# A nanobody against the helical face of a YbjN domain-containing protein

A tryptophan on one of the target's helices gives this site its character, offering a broad aromatic surface amid acidic side chains, an arginine and a glutamine. The target is a YbjN domain-containing protein, possibly just one domain of it, and the binder is a nanobody. All structures and outcomes here are predicted by computer, and no binding has been measured.

Target sequence: MEQFRTYFMFRGEDDQQIFSVRTFYDRSHQIDDKPQLLESVDDWNRRTLWPKVYTHTHDDGTVRLIGEAQMLIGMGVSLEHFVSSTVSWVRAAIEFDKWLVEQLGLEQEINEADKPEDDE

Starting nanobody: QVQLVESGGGLVRPGGSLRLSCAASGSIDDDDIVGWYRQAPGKQRELVARIVTLGRLIYADSVKGRFTISRDNAKNAVYLQMNSLKPEDTAVYYCNAKNYGIGPSDYWGQGTQVTVSS

Predicted starting complex, target first:
């Protein structure tokens, strides 16, 4: 099972154009766990450069995480800088998921309740 | 650079106790996630116990109530007290220290053998 999906987006126009990398983490959390989740997300954001992470609460009472990194590109950037930054952000998005699993001890929940399907 | 060295493994009878120590050659602190993992022959390495950032403790279900993880930052050390040992606990035990911050790191020790046998 995929743990997250990453989207590459251009927003704005001209000299205010921004390149964004947004990751939607597929893991669903219960609303009752939101306070612990917020504490963990705050700890991540204060200790790391990317991604910035925040919660989104769905109408069904579940909470999912979204990670983002952005770069102002309207005034121009070198291709090397753009590629290096993008690679770093994708790597960081992967590292956040690994960190969250360890931080919340989710290895056992994944193994018992939400184990990824191998046939995908 | 941090080097991790485990000690305290050995042979013990069922019901016995062992205390594992992990000495770090460099500074480890509350920003690091530290833990013990184990691997039995033919099996995947599994989590035993972990101290995460903010100080919360996580234990595998199979060791809850029997094992206690602790750390001493002044000594750059991590410990695993193992009580009521069972044959199923037989494995090589590895110490791990990981940081996800700027300049991330993931250090593993070489392991220490724990054998629980009649």
């Amino acid at each position: 099972m995929e743990q997250f999906r990453t989207y590459f987006m251009f927003r704005g126009e001209d000299d205010q154009q921004i390149f964004s990398v947004r990751t939607f983490y597929d893991r669903s959390h219960q609303i009752d766990d939101k306070p612990q989740l917020l504490e963990s997300v705050d700890d991540w954001n204060r200790r790391t450069l990317w991604p910035k992470v925040y919660t989104h609460t769905h109408d069904d009472g579940t909470v999912r995480l979204i990670g983002e990194a952005q770069m102002l590109i309207g005034m121009g950037v070198s291709l090397e800088h753009f590629v290096s930054s993008t690679v770093s952000w994708v790597r960081a998005a992967i590292e956040f998921d690994k960190w969250l699993v360890e931080q919340l001890g989710l290895e056992q929940e994944i193994n018992e309740a939400d184990k990824p399907e191998d046939d995908e | 650079q941090v080097q991790l060295v485990e000690s305290g493994g050995g042979l013990v009878r069922p019901g016995g106790s062992l205390r594992l120590s992990c000495a770090a050659s460099g500074s480890i602190d509350d920003d690091d996630i530290v833990g013990w993992y184990r691997q039995a022959p033919g099996k995947q390495r599994e989590l035993v116990a972990r101290i995460v950032t903010l100080g919360r403790l996580i234990y595998a279900d199979s060791v809850k109530g029997r094992f206690t993880i602790s750390r001493d930052n002044a000594k750059n050390a991590v410990y695993l007290q193992m009580n009521s040992l069972k044959p199923e606990d037989t494995a090589v035990y590895y110490c791990n220290a990981k940081n996800y911050g700027i300049g991330p790191s993931d250090y593993w020790g070489q392991g220490t053998q724990v054998t629980v046998s009649s």

Numbering runs sequentially along each chain, without an antibody scheme. That tryptophan is the target's Trp99, and the binder's Tyr100, in CDR3, lies against it. CDR1 reaches target Arg47, while CDR2 runs across target Asp43, Glu102 and Gln103. Each candidate is made from the best design so far and compared with it.

## CDR1 and the target's Arg47

The first candidate changes aspartate 31 to tryptophan, replacing a side chain that forms a salt bridge with target Arg47. Computed binding stays about level, and the edit is dropped. The indole finds no settled partner, but binder Asp32 takes over the bridge, which may offset the loss. Binder Ile33 and Arg50 also gain contacts with target Glu102.

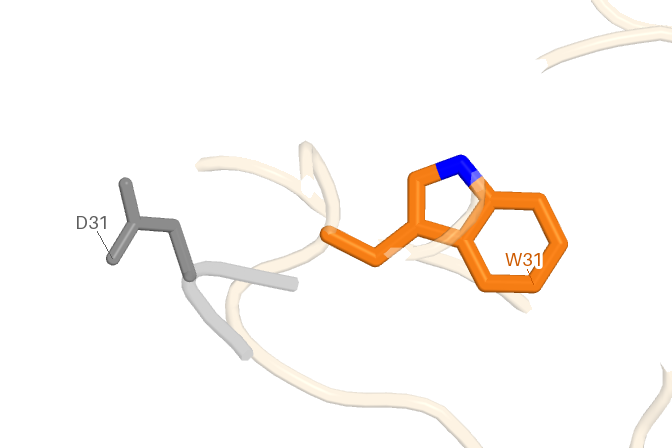
Aspartate 31 (gray, overlaid on the new pose) to tryptophan (orange), with no target residue (blue in the close-ups) near enough to draw. Throughout, dashed lines are the polar contacts of just the one model drawn; the text counts only contacts that most of the models share.

Changing aspartate 31 to phenylalanine removes the same bridge. The modelled interface improves, and this becomes the best design so far. The pose shifts, yet Phe31 has no steady contact, and the gains elsewhere match those with tryptophan, so the contacts do not explain the difference.

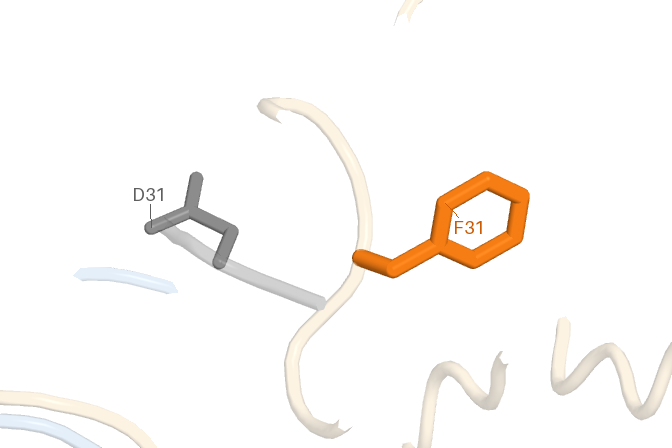
Aspartate 31 to phenylalanine, with the old binder overlaid on the new pose and no target residue in range.

## CDR2 over the target's Asp43 and Gln103

The next candidate combines valine 52 to threonine, threonine 53 to serine and proline 104 to serine. Val52 rests on target Gln103, Thr53 hydrogen-bonds to target Asp43 and Gln103, and Pro104, in CDR3, leans on target Glu95. Computed binding goes down. In a shifted pose, Ser53 lacks the backbone bond to Gln103, Ser104 only grazes Glu95, and binder Ile102 leaves target Leu49. No single edit can be blamed.

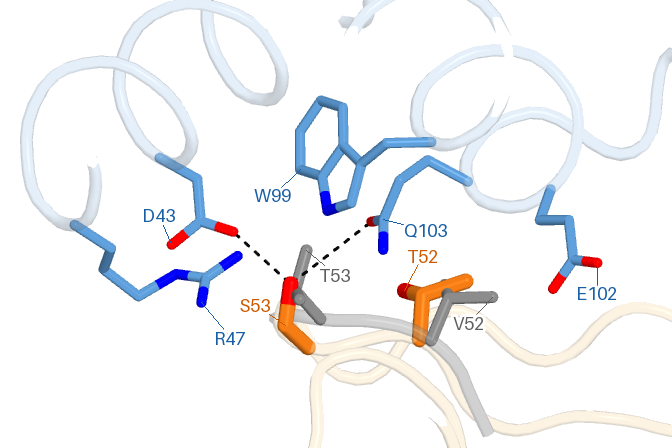
Threonine 53 to serine and valine 52 to threonine, beside target Asp43, Trp99 and Gln103.

Valine 52 to threonine alone puts a hydroxyl in place of a methyl beside target Gln103. The modelled interface deteriorates. Thr52 still touches the glutamine, but binder Thr53 and Arg56 lose their hydrogen bonds to it, suggesting that in this setting the hydroxyl disturbs the neighbouring network.

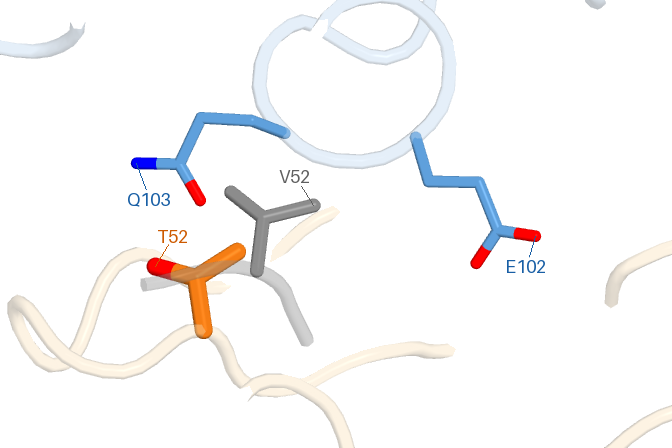
Valine 52 to threonine, with target Glu102 and Gln103.

Leucine 54 to tyrosine enlarges a side chain lying across target Glu39 and Asp43. Computed binding falls. The ring keeps only Glu39, and although its neighbours gain some packing, leucine probably fits this stretch of helix more closely.

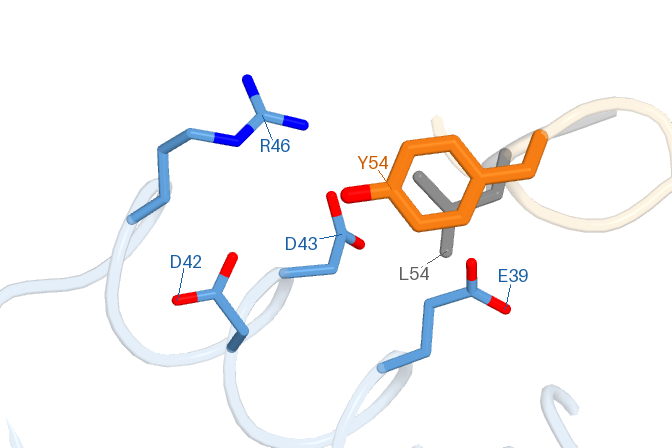
Leucine 54 to tyrosine, near target Glu39, Asp42, Asp43 and Arg46.

Threonine 53 to phenylalanine puts a ring where the binder hydrogen-bonds to target Asp43 and Gln103. The modelled interface deteriorates sharply, and the nanobody can no longer be placed reliably. A bulky group without a hydroxyl presumably neither fits here nor satisfies those polar partners.

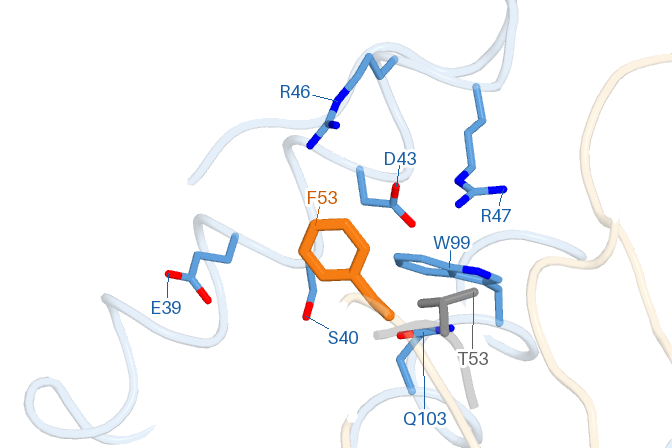
Threonine 53 to phenylalanine, among target Ser40, Asp43, Trp99 and Gln103.

Threonine 53 to serine, at the same polar spot, comes paired with asparagine 99 to arginine, at a CDR3 position with no regular target contact. Computed binding is essentially unchanged. Ser53 keeps the bond to target Asp43 and its backbone bond to target Gln103, while Arg99 finds no partner. CDR3 loses contacts with target Glu95 and Trp50 at no evident net cost.

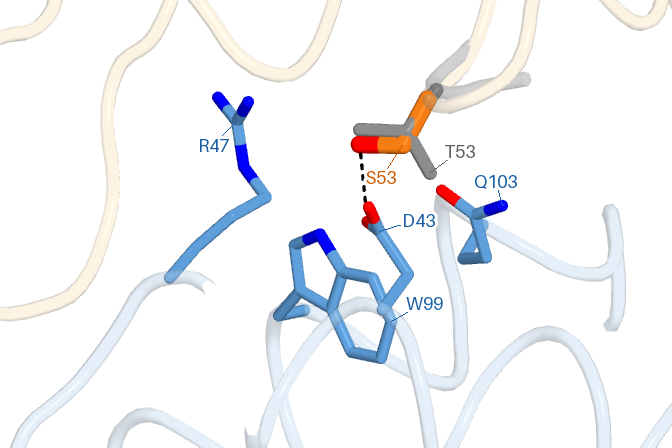
Threonine 53 to serine in the paired candidate, with target Asp43, Arg47, Trp99 and Gln103.

By itself, threonine 53 to serine trims a methyl from the residue linking target Asp43 and Gln103. The modelled interface holds steady. Only the side-chain bond to Gln103 goes, so a small hydroxyl-bearing residue seems sufficient.

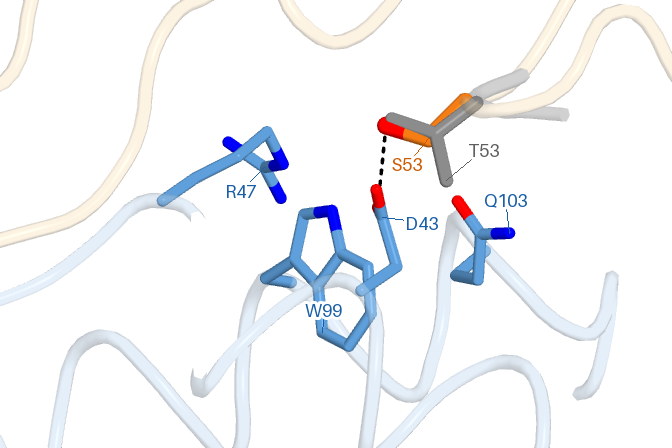
Threonine 53 to serine alone, facing target Asp43, Arg47, Trp99 and Gln103.

Valine 52 to threonine plus threonine 53 to serine alters two neighbours of target Gln103 together. Computed binding hardly moves, leaving Phe31 as the only edit carried forward. Thr52 now hydrogen-bonds to Gln103, while Ser53 holds only target Asp43. Serine may give Thr52 room to use its hydroxyl, which would explain why the pair is tolerated when Thr52 alone is not.

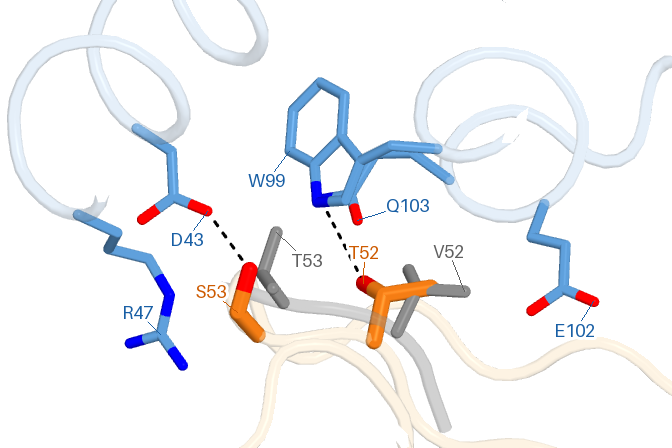
Valine 52 to threonine and threonine 53 to serine, against target Asp43, Glu102 and Gln103.

## CDR1 and CDR3 around the target's Trp99

Aspartate 32 to tyrosine now joins valine 52 to threonine and threonine 53 to serine. Asp32 holds the bridge to target Arg47, Val52 touches target Gln103, and Thr53 bonds to that glutamine and target Asp43. Computed binding goes up, and all three edits are kept.

Tyr32 has no lasting contact itself, but binder Asp29 and Asp30 now pair with Arg47, and Phe31 settles against Asp43. Both Thr52 and Ser53 bond to Gln103, although binder Arg56 loses its bond there. Since the CDR2 pair alone is neutral, the tyrosine makes the difference in this background, probably by rearranging CDR1.

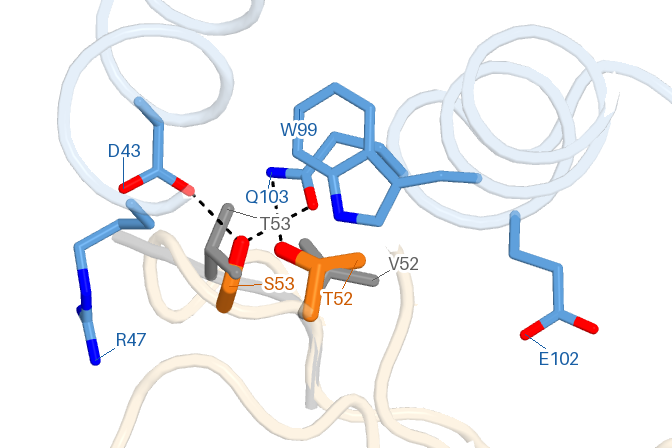
The threonine 53 to serine and valine 52 to threonine edits, with target Asp43, Arg47 and Gln103.

Phenylalanine 31 to leucine and tyrosine 100 to valine make two aromatic positions aliphatic. Both rings touch target Trp44 and Trp99; Phe31 also covers target Asp43, Arg47 and Thr48, and Tyr100 hydrogen-bonds to target Glu102. Computed binding drops steeply, with no dependable pose. The smaller side chains likely cannot cover this surface, though their effects cannot be separated.

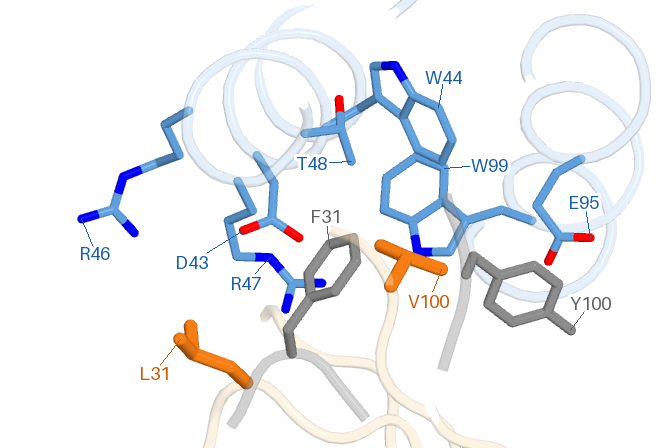
Tyrosine 100 to valine and phenylalanine 31 to leucine, around target Trp44, Arg47 and Trp99.

Within CDR3, asparagine 99 to arginine is combined with proline 104 to serine. Asn99 has no fixed partner, and Pro104 rests on target Glu95. The modelled interface improves, so both edits enter the best design so far. Arg99 remains free and Ser104 just brushes Glu95, but binder Tyr100 gains packing against target Glu95 and Glu102, while binder Ile33 and Arg50 give up contacts with the latter. The altered loop may seat the tyrosine better, though neither edit can be credited alone.

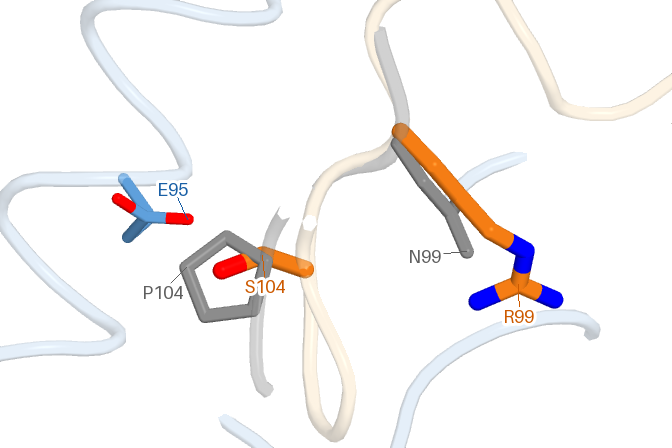
Proline 104 to serine and asparagine 99 to arginine, with target Glu95.

Phenylalanine 31 to aspartate and threonine 52 to valine restore two starting residues. Phe31 now lies on target Asp43, Arg47, Thr48 and Trp99, and Thr52 bonds to target Gln103. Computed binding declines. Asp31 reaches only Arg47, forming a salt bridge as binder Asp30 loses its own, and Val52 cannot make the hydrogen bond. Either edit could contribute.

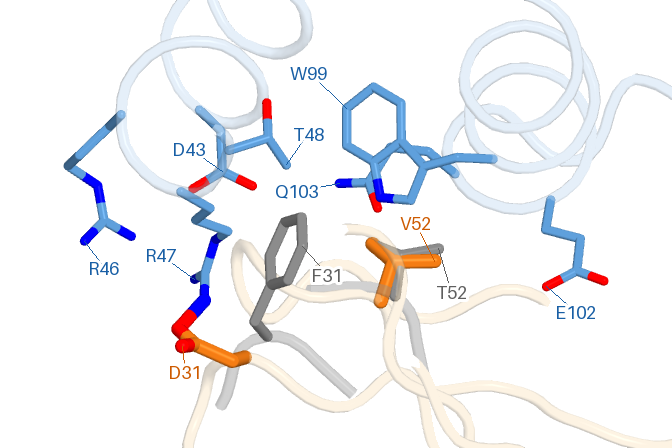
Phenylalanine 31 to aspartate and threonine 52 to valine, near target Arg47, Trp99 and Gln103.

Another candidate takes phenylalanine 31 to aspartate, isoleucine 33 to threonine and leucine 54 to asparagine. Phe31 spans the patch from target Asp43 to Trp99, Ile33 skims target Trp99, Glu102 and Gln103, and Leu54 covers target Glu39 and Asp43. The modelled interface deteriorates severely. There is no trustworthy pose to inspect, but losing so much nonpolar surface is a plausible cause.

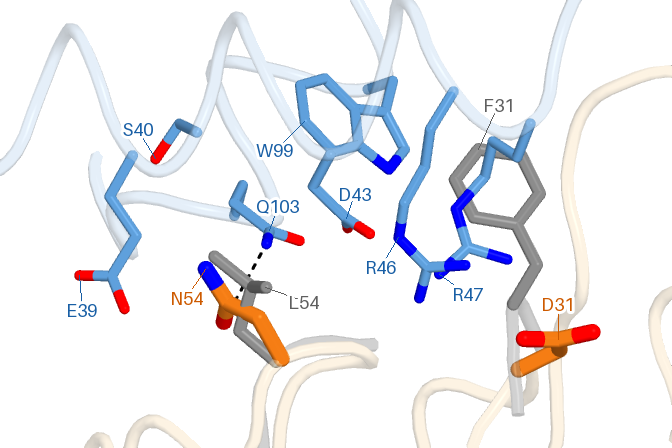
Phenylalanine 31 to aspartate and leucine 54 to asparagine, with target Glu39, Asp43 and Arg47.

Next come aspartate 30 to glutamate, phenylalanine 31 to proline and tyrosine 100 to leucine, involving the bridge to target Arg47 and both rings on target Trp99. Computed binding goes down a long way. Glu30 makes no stable bridge, Pro31 touches only Arg47, and Leu100 keeps target Trp44 and Trp99 but loses target Glu95, Lys98 and Glu102. Binder Thr52 also loses its hydrogen bond, and these losses probably add up.

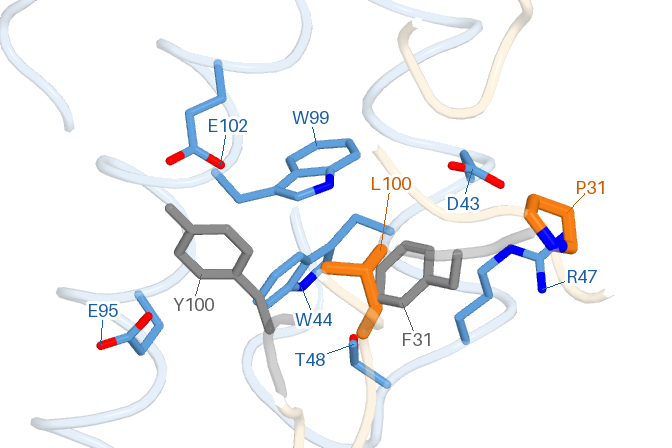
Tyrosine 100 to leucine and phenylalanine 31 to proline, beside target Trp44, Arg47, Trp99 and Glu102.

Phenylalanine 31 to aspartate, on its own, exchanges the ring on target Asp43, Arg47, Thr48 and Trp99 for a carboxylate. The modelled interface worsens. Asp31 contacts only Arg47, and binder Asp30 again loses its bridge. The design apparently trades one salt bridge for another while giving up the ring's broad packing.

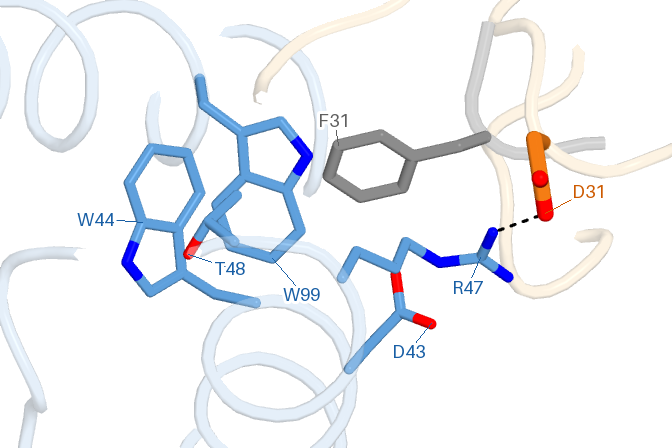
Phenylalanine 31 to aspartate, among target Asp43, Trp44, Arg47, Thr48 and Trp99.

Phenylalanine 31 to glutamine, on that same patch, is joined by lysine 98 to asparagine and isoleucine 102 to valine. The binder's Lys98 forms a salt bridge with target Glu102, and its Ile102 sits on target Leu49 and Trp50. Computed binding decreases. Gln31 retains only Arg47, Asn98 offers a hydrogen bond in place of the bridge, and Val102 misses Trp50. Each thins the interface, so the cost may be shared.

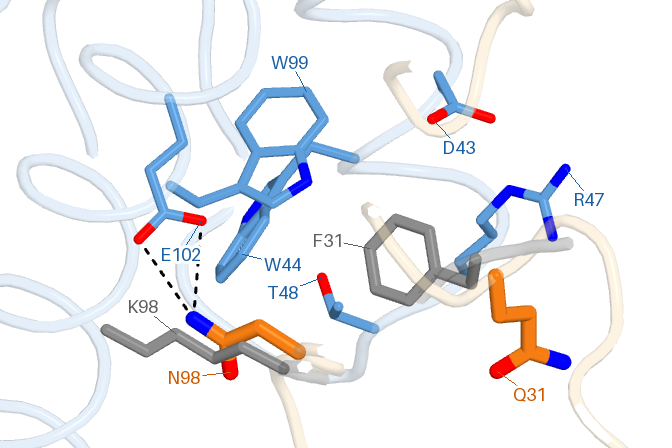
Phenylalanine 31 to glutamine and lysine 98 to asparagine, with target Arg47, Trp99 and Glu102.

## CDR2 along the helix end

This candidate changes serine 53 to arginine, arginine 56 to histidine and isoleucine 58 to glutamine. Ser53 bonds to target Asp43 and Gln103, Arg56 touches target Gln36 and once more bonds to the Gln103 backbone, and Ile58 rests on target Gly105. The modelled interface deteriorates greatly, leaving the pose uncertain. Crowding at position 53 would agree with the phenylalanine result there, but the other edits may matter too.

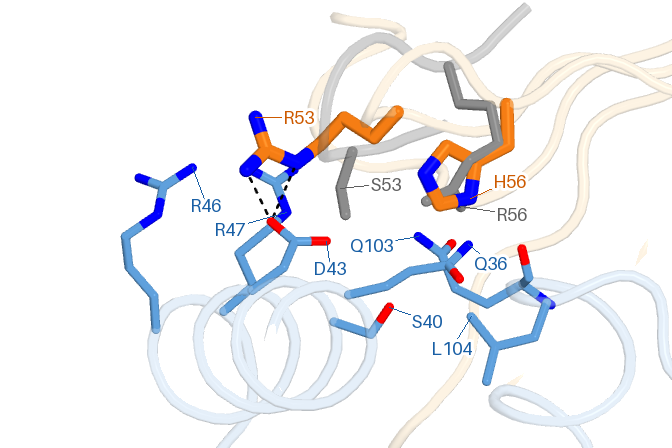
Serine 53 to arginine and arginine 56 to histidine, near target Gln36, Asp43 and Gln103.

## The whole interface

The best design overall carries Phe31, Tyr32, Thr52, Ser53, Arg99 and Ser104. Its computed binding is far above that of the starting nanobody, though the interface is predicted with only moderate confidence.

Final nanobody: QVQLVESGGGLVRPGGSLRLSCAASGSIDDFYIVGWYRQAPGKQRELVARITSLGRLIYADSVKGRFTISRDNAKNAVYLQMNSLKPEDTAVYYCNAKRYGIGSSDYWGQGTQVTVSS

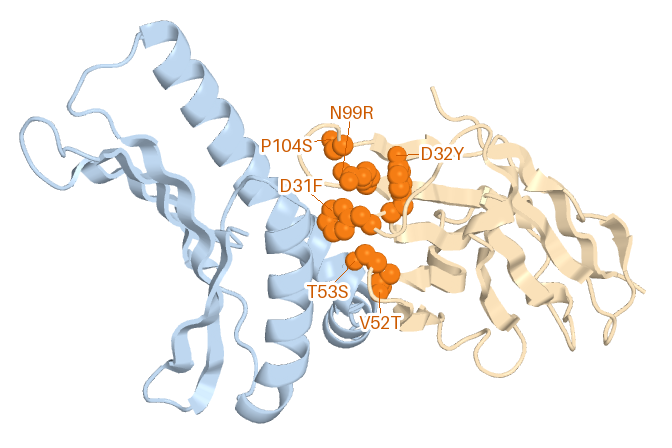
The final complex, with the target pale blue, the binder pale orange and the changed side chains as orange spheres.

The predictions favor aromatic rings at binder positions 31 and 100, both against target Trp99, with Tyr100 also hydrogen-bonding to target Glu102. They favor small hydroxyl-bearing residues at 52 and 53, over target Gln103 and Asp43, with Thr52 accompanied by Ser53. Tyr32 and the Arg99 and Ser104 pair appear to help indirectly, by positioning the rings.

Around this core, the favored design pairs its Asp30 with target Arg47, its Lys98 with target Glu102 and its Arg50 with target Glu107, while its Leu54, Ile58 and Ile102 supply aliphatic packing. The predictions argue against bulk at 53, tyrosine at 54, trading Phe31 for an acid, and removing both rings together.